User: My target is benzene 1,2-dioxygenase: MSRIVAVAAVSELPVGERKLLEVDGLRIAVFNLGGQFYCIADVCSHDDGPVAEGPVTGCEIECPRHGARFDLRTGKVLSFPAITGIPSYPVRVTGDQLEVELP
My starting antibody Fv is: VH: QVQLVQSGAEVKKPGSSVKVSCKASGYTDDDYAISWVRQAPGQGLEYLGIIRFELGKANYNEKFKGRVTITADKSTSTAYMELSSLRSEDTAVYYCARGPYGDIYPGHAFGVWGQGTMVTVSS VL: DVVMTQSPLSLPVTLGQPASISCRSSQSLLNFNGKNQLYWFQQRPGQSPRRLIYEASNRDSGVPDRFSGSGSGTDFTLKISRVEAEDVGVYYCMQLRQLPFTFGQGTKLEIK

Backbone model:
């Protein structure tokens, strides 16, 4: 069963910025990439540690510990040492709020 | 259905190199991976490395880094494993197998194996 | 590297009797999705390995239901409820939680 969670005002997340948060024990991060919003689980599939503070290049995030890269739009794994993707969650704008659909 | 067919047996001298091929068929996705595993006579299984076809990138077991090169030719759906500076200890059956790849599907990894390629290193 | 330890290494079994093989890992194989990255393989004499179980407990298509896998975290078990002659071979566990992938030493199952 999924639910919709308000995570930030649109104005709180300018282009190029990210917001990390935890909802009921699920760590997530929301990114503004060129005016489009994306959300991933804050986890690297390689070591289960956090990924969301890693450097972003284009639409890719790099895990700061071992350099595994993921597509921010889909969560797809892009490089070793990770071998699987990470969850991504739909983001929508409702009025002036960013909302994320979480499991 | 996915099938993996390997090149034939090889007899090599110490110090030389061997290149084993693994032709994949039956994939419906362009993004897949092939892993390499070897088994010396009477011994267990030992992982060598993995290559992801879309990116052409390989990851190696550090034990073999510097001697093993894993490559892929996407146009022929063929992966290659080359082992250099061969020693008698490298005598083994070399297998390719379907590796895990970038989707979250369970059940694909190592579900399909090639028939194996015997490499014998003798002076 | 994740170390995988199997026991027993040799397993003589009377036909029709159950068999059980243990596999332990040096660290948890549970991923963030709650799936254990532990696989079981059978290698019959002279053949390539064959996957029996993926993600600790999911039986592959075509594998008889007398095979079952269980366990979580670091401790895993493969069970054969009634051993048949065709089950002779070596059984390996393998972890896929992190690179490099690693195997247990193998358990040789024999009919006595």
């Amino acid at each position: 069963m999924s639910r919709i969670v308000a995570v930030a005002a649109v104005s709180e997340l300018p282009v190029g910025e990210r917001k990390l948060l935890e909802v009921d024990g699920l760590r997530i991060a929301v990114f503004n990439l060129g005016g489009q919003f994306y959300c991933i689980a804050d986890v690297c599939s390689h070591d289960d540690g956090p990924v969301a503070e890693g450097p972003v290049t284009g639409c890719e995030i790099e895990c700061p510990r071992h350099g595994a890269r993921f597509d921010l739009r889909t969560g797809k794994v892009l490089s070793f040492p990770a071998i699987t993707g990470i969850p991504s969650y739909p983001v929508r704008v409702t009025g002036d709020q960013l909302e994320v659909e979480l499991p | 259905q996915v099938q993996l067919v390997q090149s034939g047996a090889e007899v090599k001298k110490p110090g030389s190199s061997v290149k084993v091929s693994c032709k994949a068929s039956g994939y419906t996705d362009d993004d897949y991976a092939i892993s390499w595993v070897r088994q010396a006579p009477g011994q267990g299984l030992e992982y060598l490395g993995i290559i992801r076809f879309e990116l052409g990138k390989a990851n190696y077991n550090e034990k073999f880094k510097g001697r093993v090169t894993i490559t892929a030719d996407k146009s022929t759906s063929t992966a290659y494993m080359e082992l250099s500076s061969l020693r008698s200890e490298d005598t083994a059956v070399y297998y390719c197998a379907r590796g895990p790849y970038g989707d979250i599907y369970p059940g694909h990894a190592f579900g399909v194996w090639g028939q194996g390629t015997m490499v014998t290193v003798s002076s | 590297d994740v170390v995988m330890t199997q026991s027993p290494l040799s397993l003589p079994v009377t036909l029709g009797q159950p068999a059980s093989i243990s596999c332990r890992s040096s660290q948890s194989l549970l991923n963030f999705n709650g799936k254990n990255q532990l696989y079981w393989f059978q290698q019959r004499p002279g053949q390539s390995p064959r996957r029996l179980i993926y993600e600790a407990s999911n039986r592959d298509s075509g594998v008889p239901d007398r095979f079952s896998g269980s366990g979580s975290g670091t401790d895993f078990t493969l069970k054969i409820s009634r051993v048949e002659a065709e089950d002779v071979g070596v059984y390996y566990c393998m972890q896929l939680r992190q690179l490099p992938f690693t195997f247990g030493q193998g358990t040789k199952l024999e009919i006595k």
How does it sit?

Advisor: All structures and binding effects here are computed, not measured. H: and L: mark the binder's heavy and light chains, each numbered sequentially; target residues have no prefix.

The Fv covers target loops. H:Ile50, H:Asn59 and L:Leu99 meet Phe80, while H:Pro100, L:Leu99 and L:Phe101 meet Ile83. H:Asp31 and H:Glu54 form salt bridges with Lys76, and L:Phe32 and L:Arg97 lie beside Asp48.

User: Should L:F32S + L:L96Q + L:R97Q bind worse than the start?

Advisor: L:Phe32 rests against Val43, Ser45, Asp48 and Pro87; L:Leu96 grazes Ile83; L:Arg97 pairs with Asp48 and hydrogen-bonds to His46's backbone. Yes, predicted binding is far worse. No reliable pose emerges, so blaming lost packing and charge pairing is only inference.

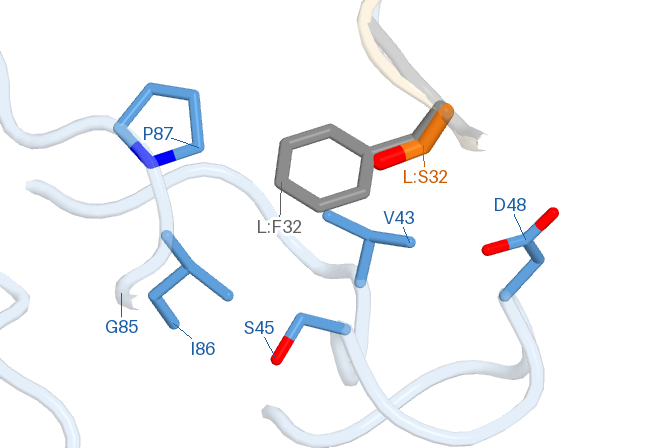
L:F32S laid onto the earlier pose near Val43, Asp48 and Pro87, with the old side chain gray, the new orange and target residues blue. The close-ups each come from a single predicted structure, whose polar contacts are dashed; some don't hold up in repeat predictions, and the text doesn't count them.

User: How's binding affected by H:R52M + H:F53I?

Advisor: H:Arg52 hydrogen-bonds to Val77's backbone but sits near the like-charged Lys76; H:Phe53 has no stable contact. Predicted binding improves, making this the best design so far. H:Met52 packs against Val77 and Phe80, H:Leu55 and H:Lys57 engage Leu78, and H:Ile104 reaches Pro87. Exchanging repulsion for nonpolar packing probably helps, though neither replacement is isolated.

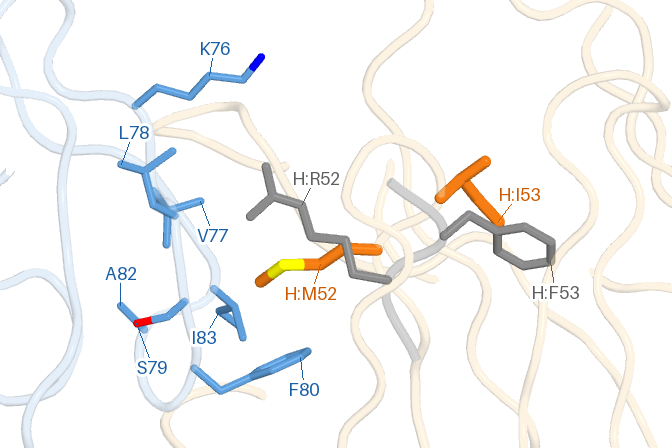
H:R52M + H:F53I near Lys76, Val77 and Phe80.

User: Is adding H:G107P + H:A109G an upgrade or a downgrade?

Advisor: Neither residue steadily touches the target. It is a predicted upgrade and is carried forward. Both positions still lack contacts, but H:Gly102 and H:Asp103 gain hydrogen bonds to the backbones of Ile83 and Gly85, while H:Ile104 and L:Leu99 lose some packing. Altered flexibility may reshape this loop, CDR-H3.

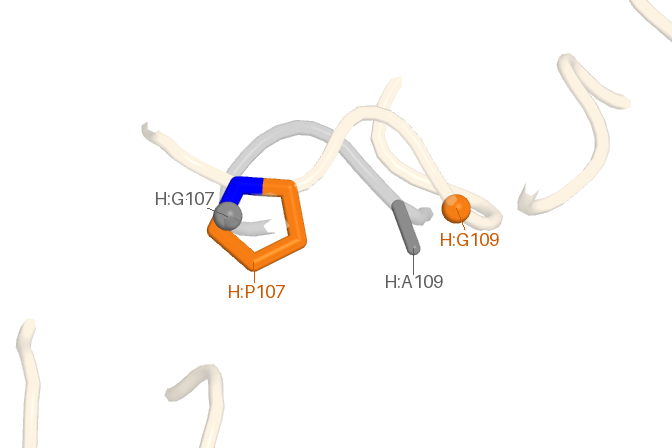
H:G107P + H:A109G, with no target residue close enough to draw.

User: Is that binder improved by H:P100L + L:R97D?

Advisor: H:Pro100 contacts Ile83; L:Arg97 holds His46 and Asp48. It appears not; modelled binding worsens. The pose shifts and H:Leu100 leaves Ile83. L:Asp97 has a backbone hydrogen bond to His46 but no salt bridge, and plausibly repels Asp48.

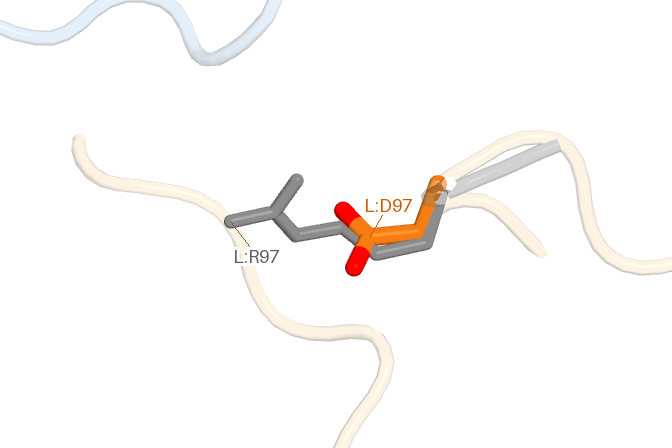
L:R97D, with the old binder laid onto the new pose and no target residue within drawing range.

User: Is binding worse or better with H:A58L + H:P100V?

Advisor: H:Ala58 grazes Phe80, and H:Pro100 leans on Ile83. The prediction is worse. H:Leu58 adds little and H:Val100 loses contact. H:Ile104 gains packing, but hydrogen bonds to Leu78, Ile83 and Gly85 disappear. Proline's rigid ring may be what aligns the loop.

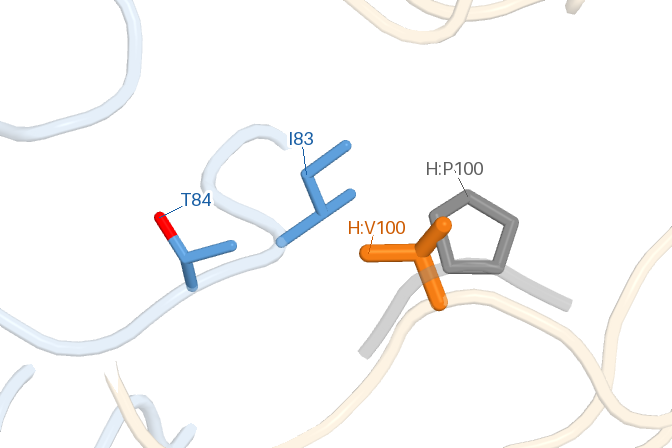
H:P100V beside Ile83 and Thr84.

User: Does H:N59D + L:F32V make this a weaker binder?

Advisor: H:Asn59 touches Phe80; L:Phe32 spans Val43, Ser45, Asp48 and Pro87, with a backbone hydrogen bond to Asp48. Yes, it is predicted to be weaker. H:Asp59 still meets Phe80. L:Val32 reaches Ile86 but loses Asp48 and Pro87, suggesting that this patch suits a broad ring.

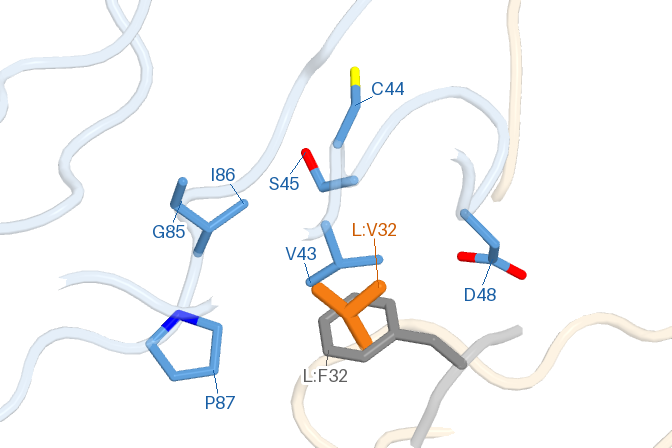
L:F32V near Val43, Ser45, Asp48 and Pro87.

User: Should H:L55Y + H:K57G + H:A58G bind worse than the best design so far?

Advisor: H:Leu55 touches Leu78; H:Lys57 bonds to Leu78's backbone and lies along Ser79 and Phe80; H:Ala58 brushes Phe80. Yes, expect far worse binding. H:Tyr55 loses contact and both glycines merely skim Phe80. Despite new light-chain contacts, lost packing and a floppier CDR-H2 probably hurt.

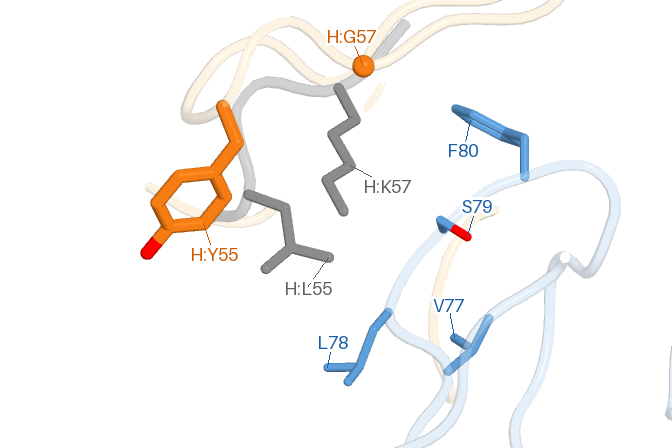
H:K57G + H:L55Y near Leu78, Ser79 and Phe80.

User: How's binding affected by H:P100F + H:G102K?

Advisor: Both residues engage Ile83, H:Pro100 by packing and H:Gly102 by a backbone-to-backbone hydrogen bond. The computed effect is negative. H:Phe100 finds no stable partner, H:Lys102 only grazes Lys76, and the Gly85 bond goes too. Bulk may keep the backbones apart.

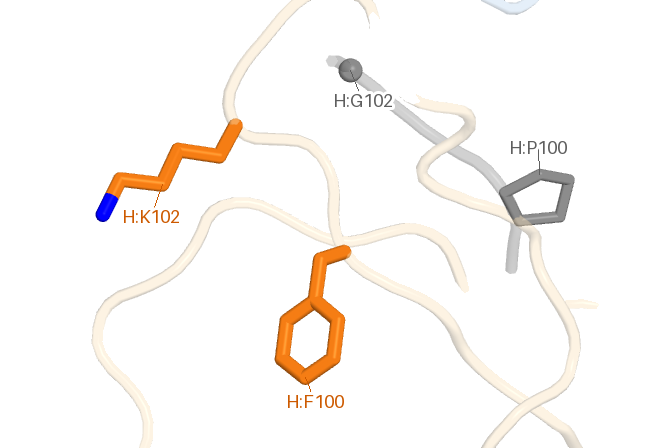
H:G102K + H:P100F, with the old binder laid onto the new pose and no target residue near enough to show.

User: Is H:P100V + L:L99R + L:F101S an upgrade or a downgrade?

Advisor: H:Pro100 and L:Phe101 contact Ile83; L:Leu99 covers Phe80 and Pro81. It is a large predicted downgrade. The pose is too uncertain to read contacts, but charged and polar side chains presumably suit this greasy surface poorly.

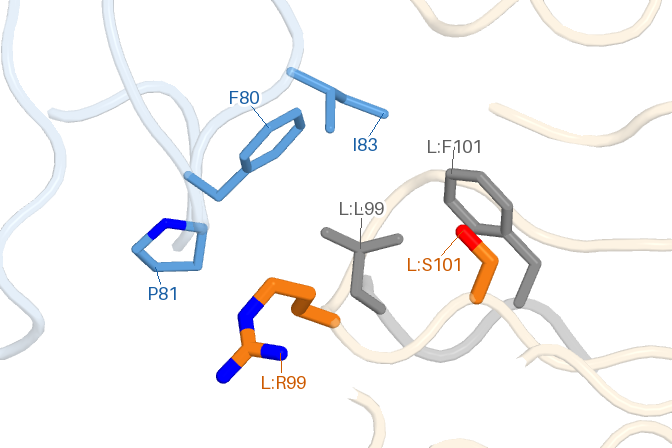
L:L99R + L:F101S with Phe80, Pro81 and Ile83.

User: Is the binder improved by H:N59E + H:G102D?

Advisor: H:Asn59 meets Phe80, and H:Gly102 bonds to Ile83's backbone. Apparently not; predicted binding drops. H:Glu59 keeps Phe80 and H:Tyr101 gains a bond to Val77, but H:Asp102 only skims Ile83 and Thr84. Losing the backbone pairing is a likely cost.

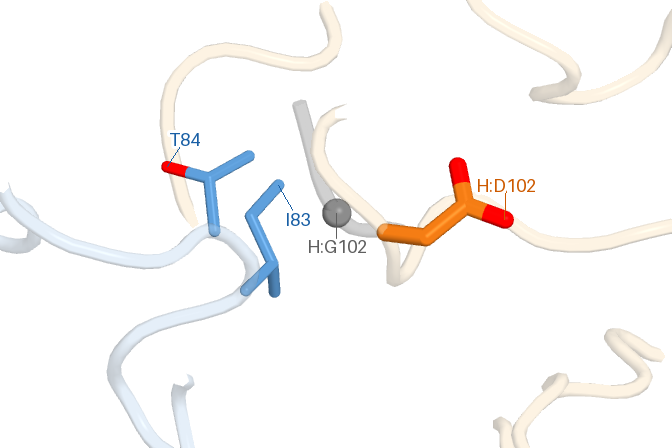
H:G102D beside Ile83 and Thr84.

User: Is binding worse or better with H:A58T + H:Y101W + H:G111D?

Advisor: H:Ala58 grazes Phe80, H:Tyr101 touches Val77, and H:Gly111 has no stable contact. It is predicted to be better and becomes the best design so far. H:Trp101 spreads across Val77, Leu78, Ser79, Phe80 and Ile83, although H:Leu55 and H:Lys57 give up contacts. H:Thr58 and H:Asp111 add none, so the larger ring is a plausible explanation, but it is not tested alone.

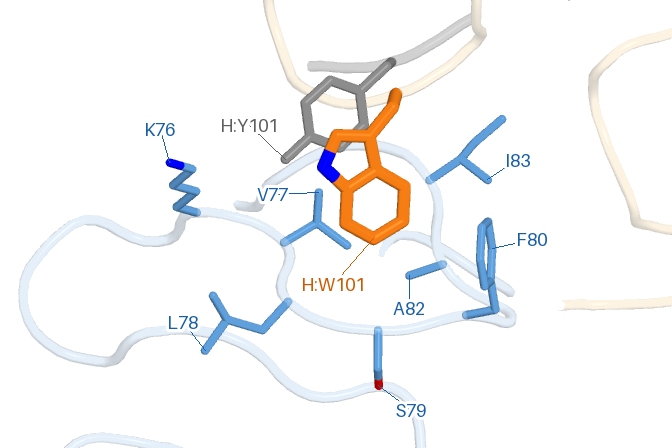
H:Y101W among Val77, Leu78, Ser79, Phe80 and Ile83.

User: Does H:N59D + L:L96F + L:F101N weaken that design?

Advisor: H:Asn59 touches Phe80; L:Leu96 brushes Ile83, and L:Phe101 packs against it. Yes, modelled binding is far weaker. H:Asp59 and L:Phe96 keep similar contacts, but L:Asn101 leaves Ile83 and L:Leu99 loses Pro81. Reduced hydrophobic cover probably contributes.

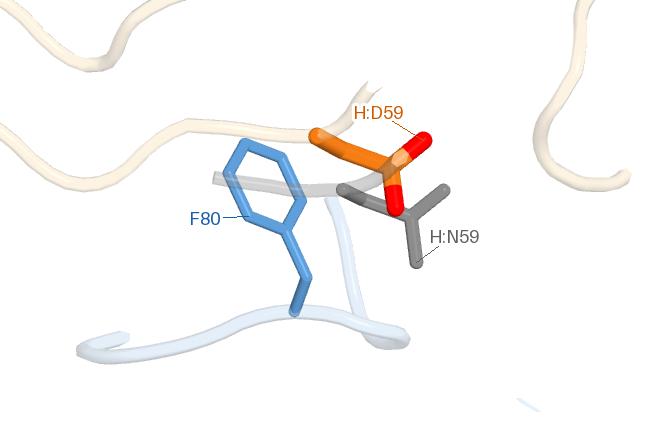
H:N59D beside Phe80.

User: Should H:G102I + L:R97K bind worse than the best design so far?

Advisor: H:Gly102 bonds to Ile83; L:Arg97 engages His46 and Asp48. Yes, it is predicted to be far worse. L:Lys97 keeps the salt bridge but loses His46. H:Ile102 exchanges its hydrogen bond for packing against Thr84, and H:Trp101 loses Ser79, Phe80 and Ile83. Both loop distortion and the loss of arginine's forked hydrogen-bonding group could matter.

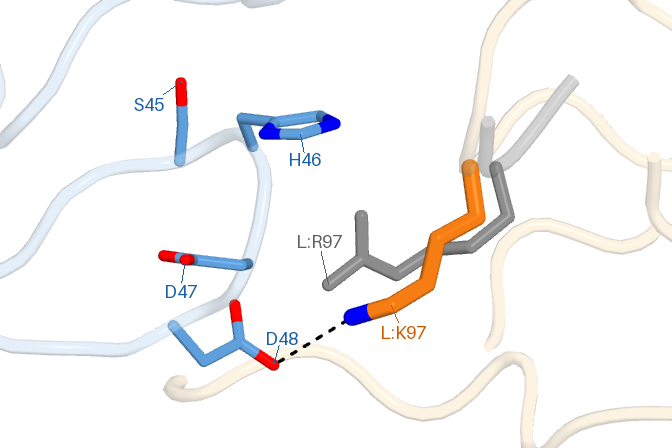
L:R97K near His46 and Asp48.

User: How's binding affected by H:T58A + H:W101N + H:D103Y?

Advisor: H:Thr58 skims Phe80, H:Trp101 covers Val77 through Phe80 plus Ile83, and H:Asp103 bonds to Gly85's backbone. The predicted effect is strongly negative. H:Ala58 still skims Phe80, H:Asn101 disengages, and H:Tyr103 lies against Gly85 and Ile86 without the bond. H:Asp31's salt bridge also goes. The new packing apparently cannot repay these losses.

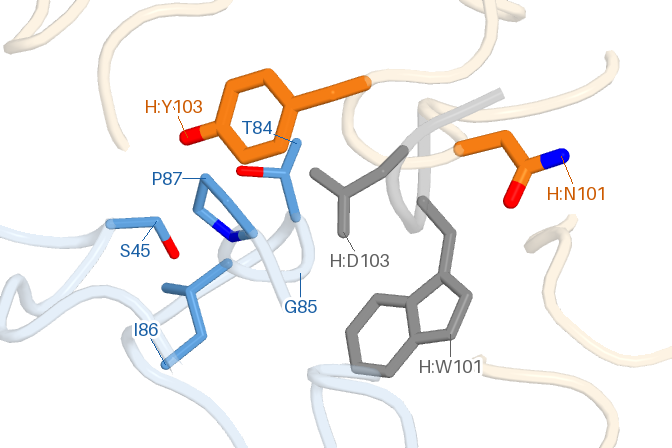
H:W101N + H:D103Y near Gly85 and Ile86, with the old binder laid onto the new pose.

User: Is H:W101M + L:L99M an upgrade or a downgrade?

Advisor: H:Trp101 spans that same broad patch, and L:Leu99 covers Phe80 and Pro81. It is a steep computed downgrade. H:Met101 keeps only Val77 and L:Met99 only Phe80, though H:Met52 and H:Leu55 gain contacts. Shape seems to matter beyond hydrophobicity.

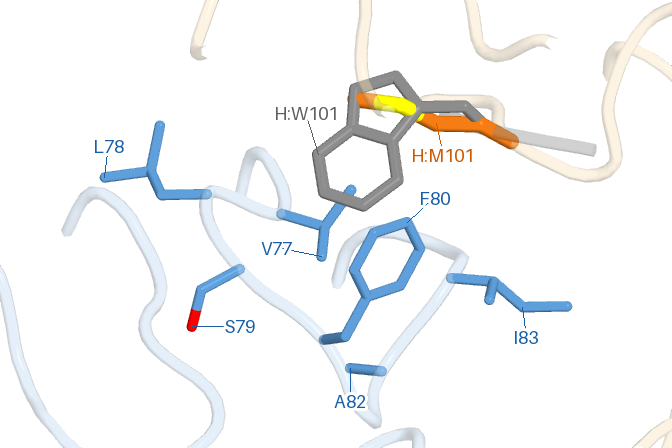
H:W101M near Val77, Phe80 and Ile83.

User: Is the binder improved by H:I50L + L:R97Q?

Advisor: H:Ile50 touches Phe80; L:Arg97 holds His46 and Asp48. It appears not; predicted binding worsens sharply. H:Leu50 retains Phe80, while neutral L:Gln97 loses both partners, the likelier cause.

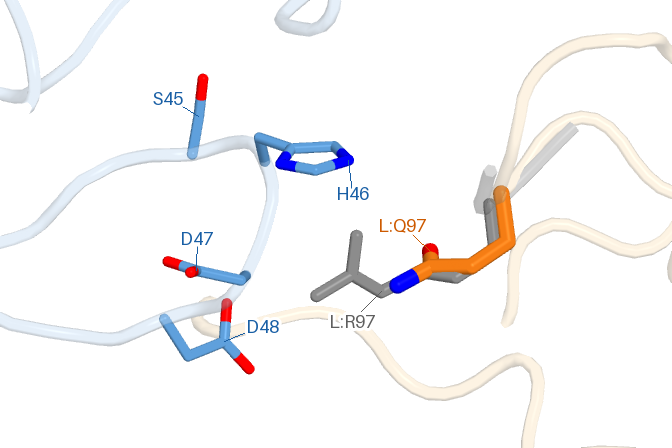
L:R97Q near His46 and Asp48.

User: Which design comes out best?

Advisor: The variant carrying H:R52M + H:F53I + H:A58T + H:Y101W + H:G107P + H:A109G + H:G111D is predicted to bind far better than the start, with moderate confidence in its interface. Its sequence is: VH: QVQLVQSGAEVKKPGSSVKVSCKASGYTDDDYAISWVRQAPGQGLEYLGIIMIELGKTNYNEKFKGRVTITADKSTSTAYMELSSLRSEDTAVYYCARGPWGDIYPPHGFDVWGQGTMVTVSS VL: DVVMTQSPLSLPVTLGQPASISCRSSQSLLNFNGKNQLYWFQQRPGQSPRRLIYEASNRDSGVPDRFSGSGSGTDFTLKISRVEAEDVGVYYCMQLRQLPFTFGQGTKLEIK

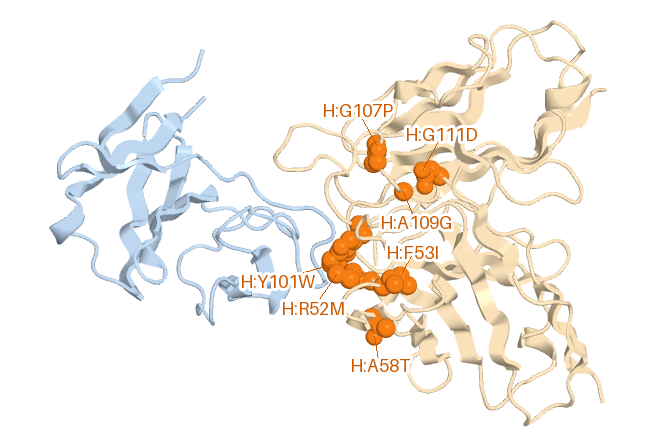
The final complex, with the target pale blue, the binder pale orange and side chains that differ from the start as orange spheres.

User: What does this target want from a binder?

Advisor: Replacements come in groups, so individual preferences are inferred. The predictions favor nonpolar cover around Phe80 and Ile83: broad H:Trp101, uncharged H:Met52, and H:Ile50, L:Leu99 and L:Phe101, supported by H:Lys57 and H:Asn59. They favor a CDR-H3 that meets the target's backbone, with rigid H:Pro100, tiny H:Gly102 and hydrogen-bonding H:Asp103, perhaps positioned by H:Pro107 and H:Gly109. Around Asp48 they prefer aromatic L:Phe32 and L:Arg97 with both its salt bridge and its hydrogen bond; beside Lys76, acidic H:Asp31.

They disfavor like charges near Lys76 or Asp48, smaller substitutes for the contacting aromatic rings, replacing H:Pro100 or L:Arg97, and adding a side chain at H:Gly102.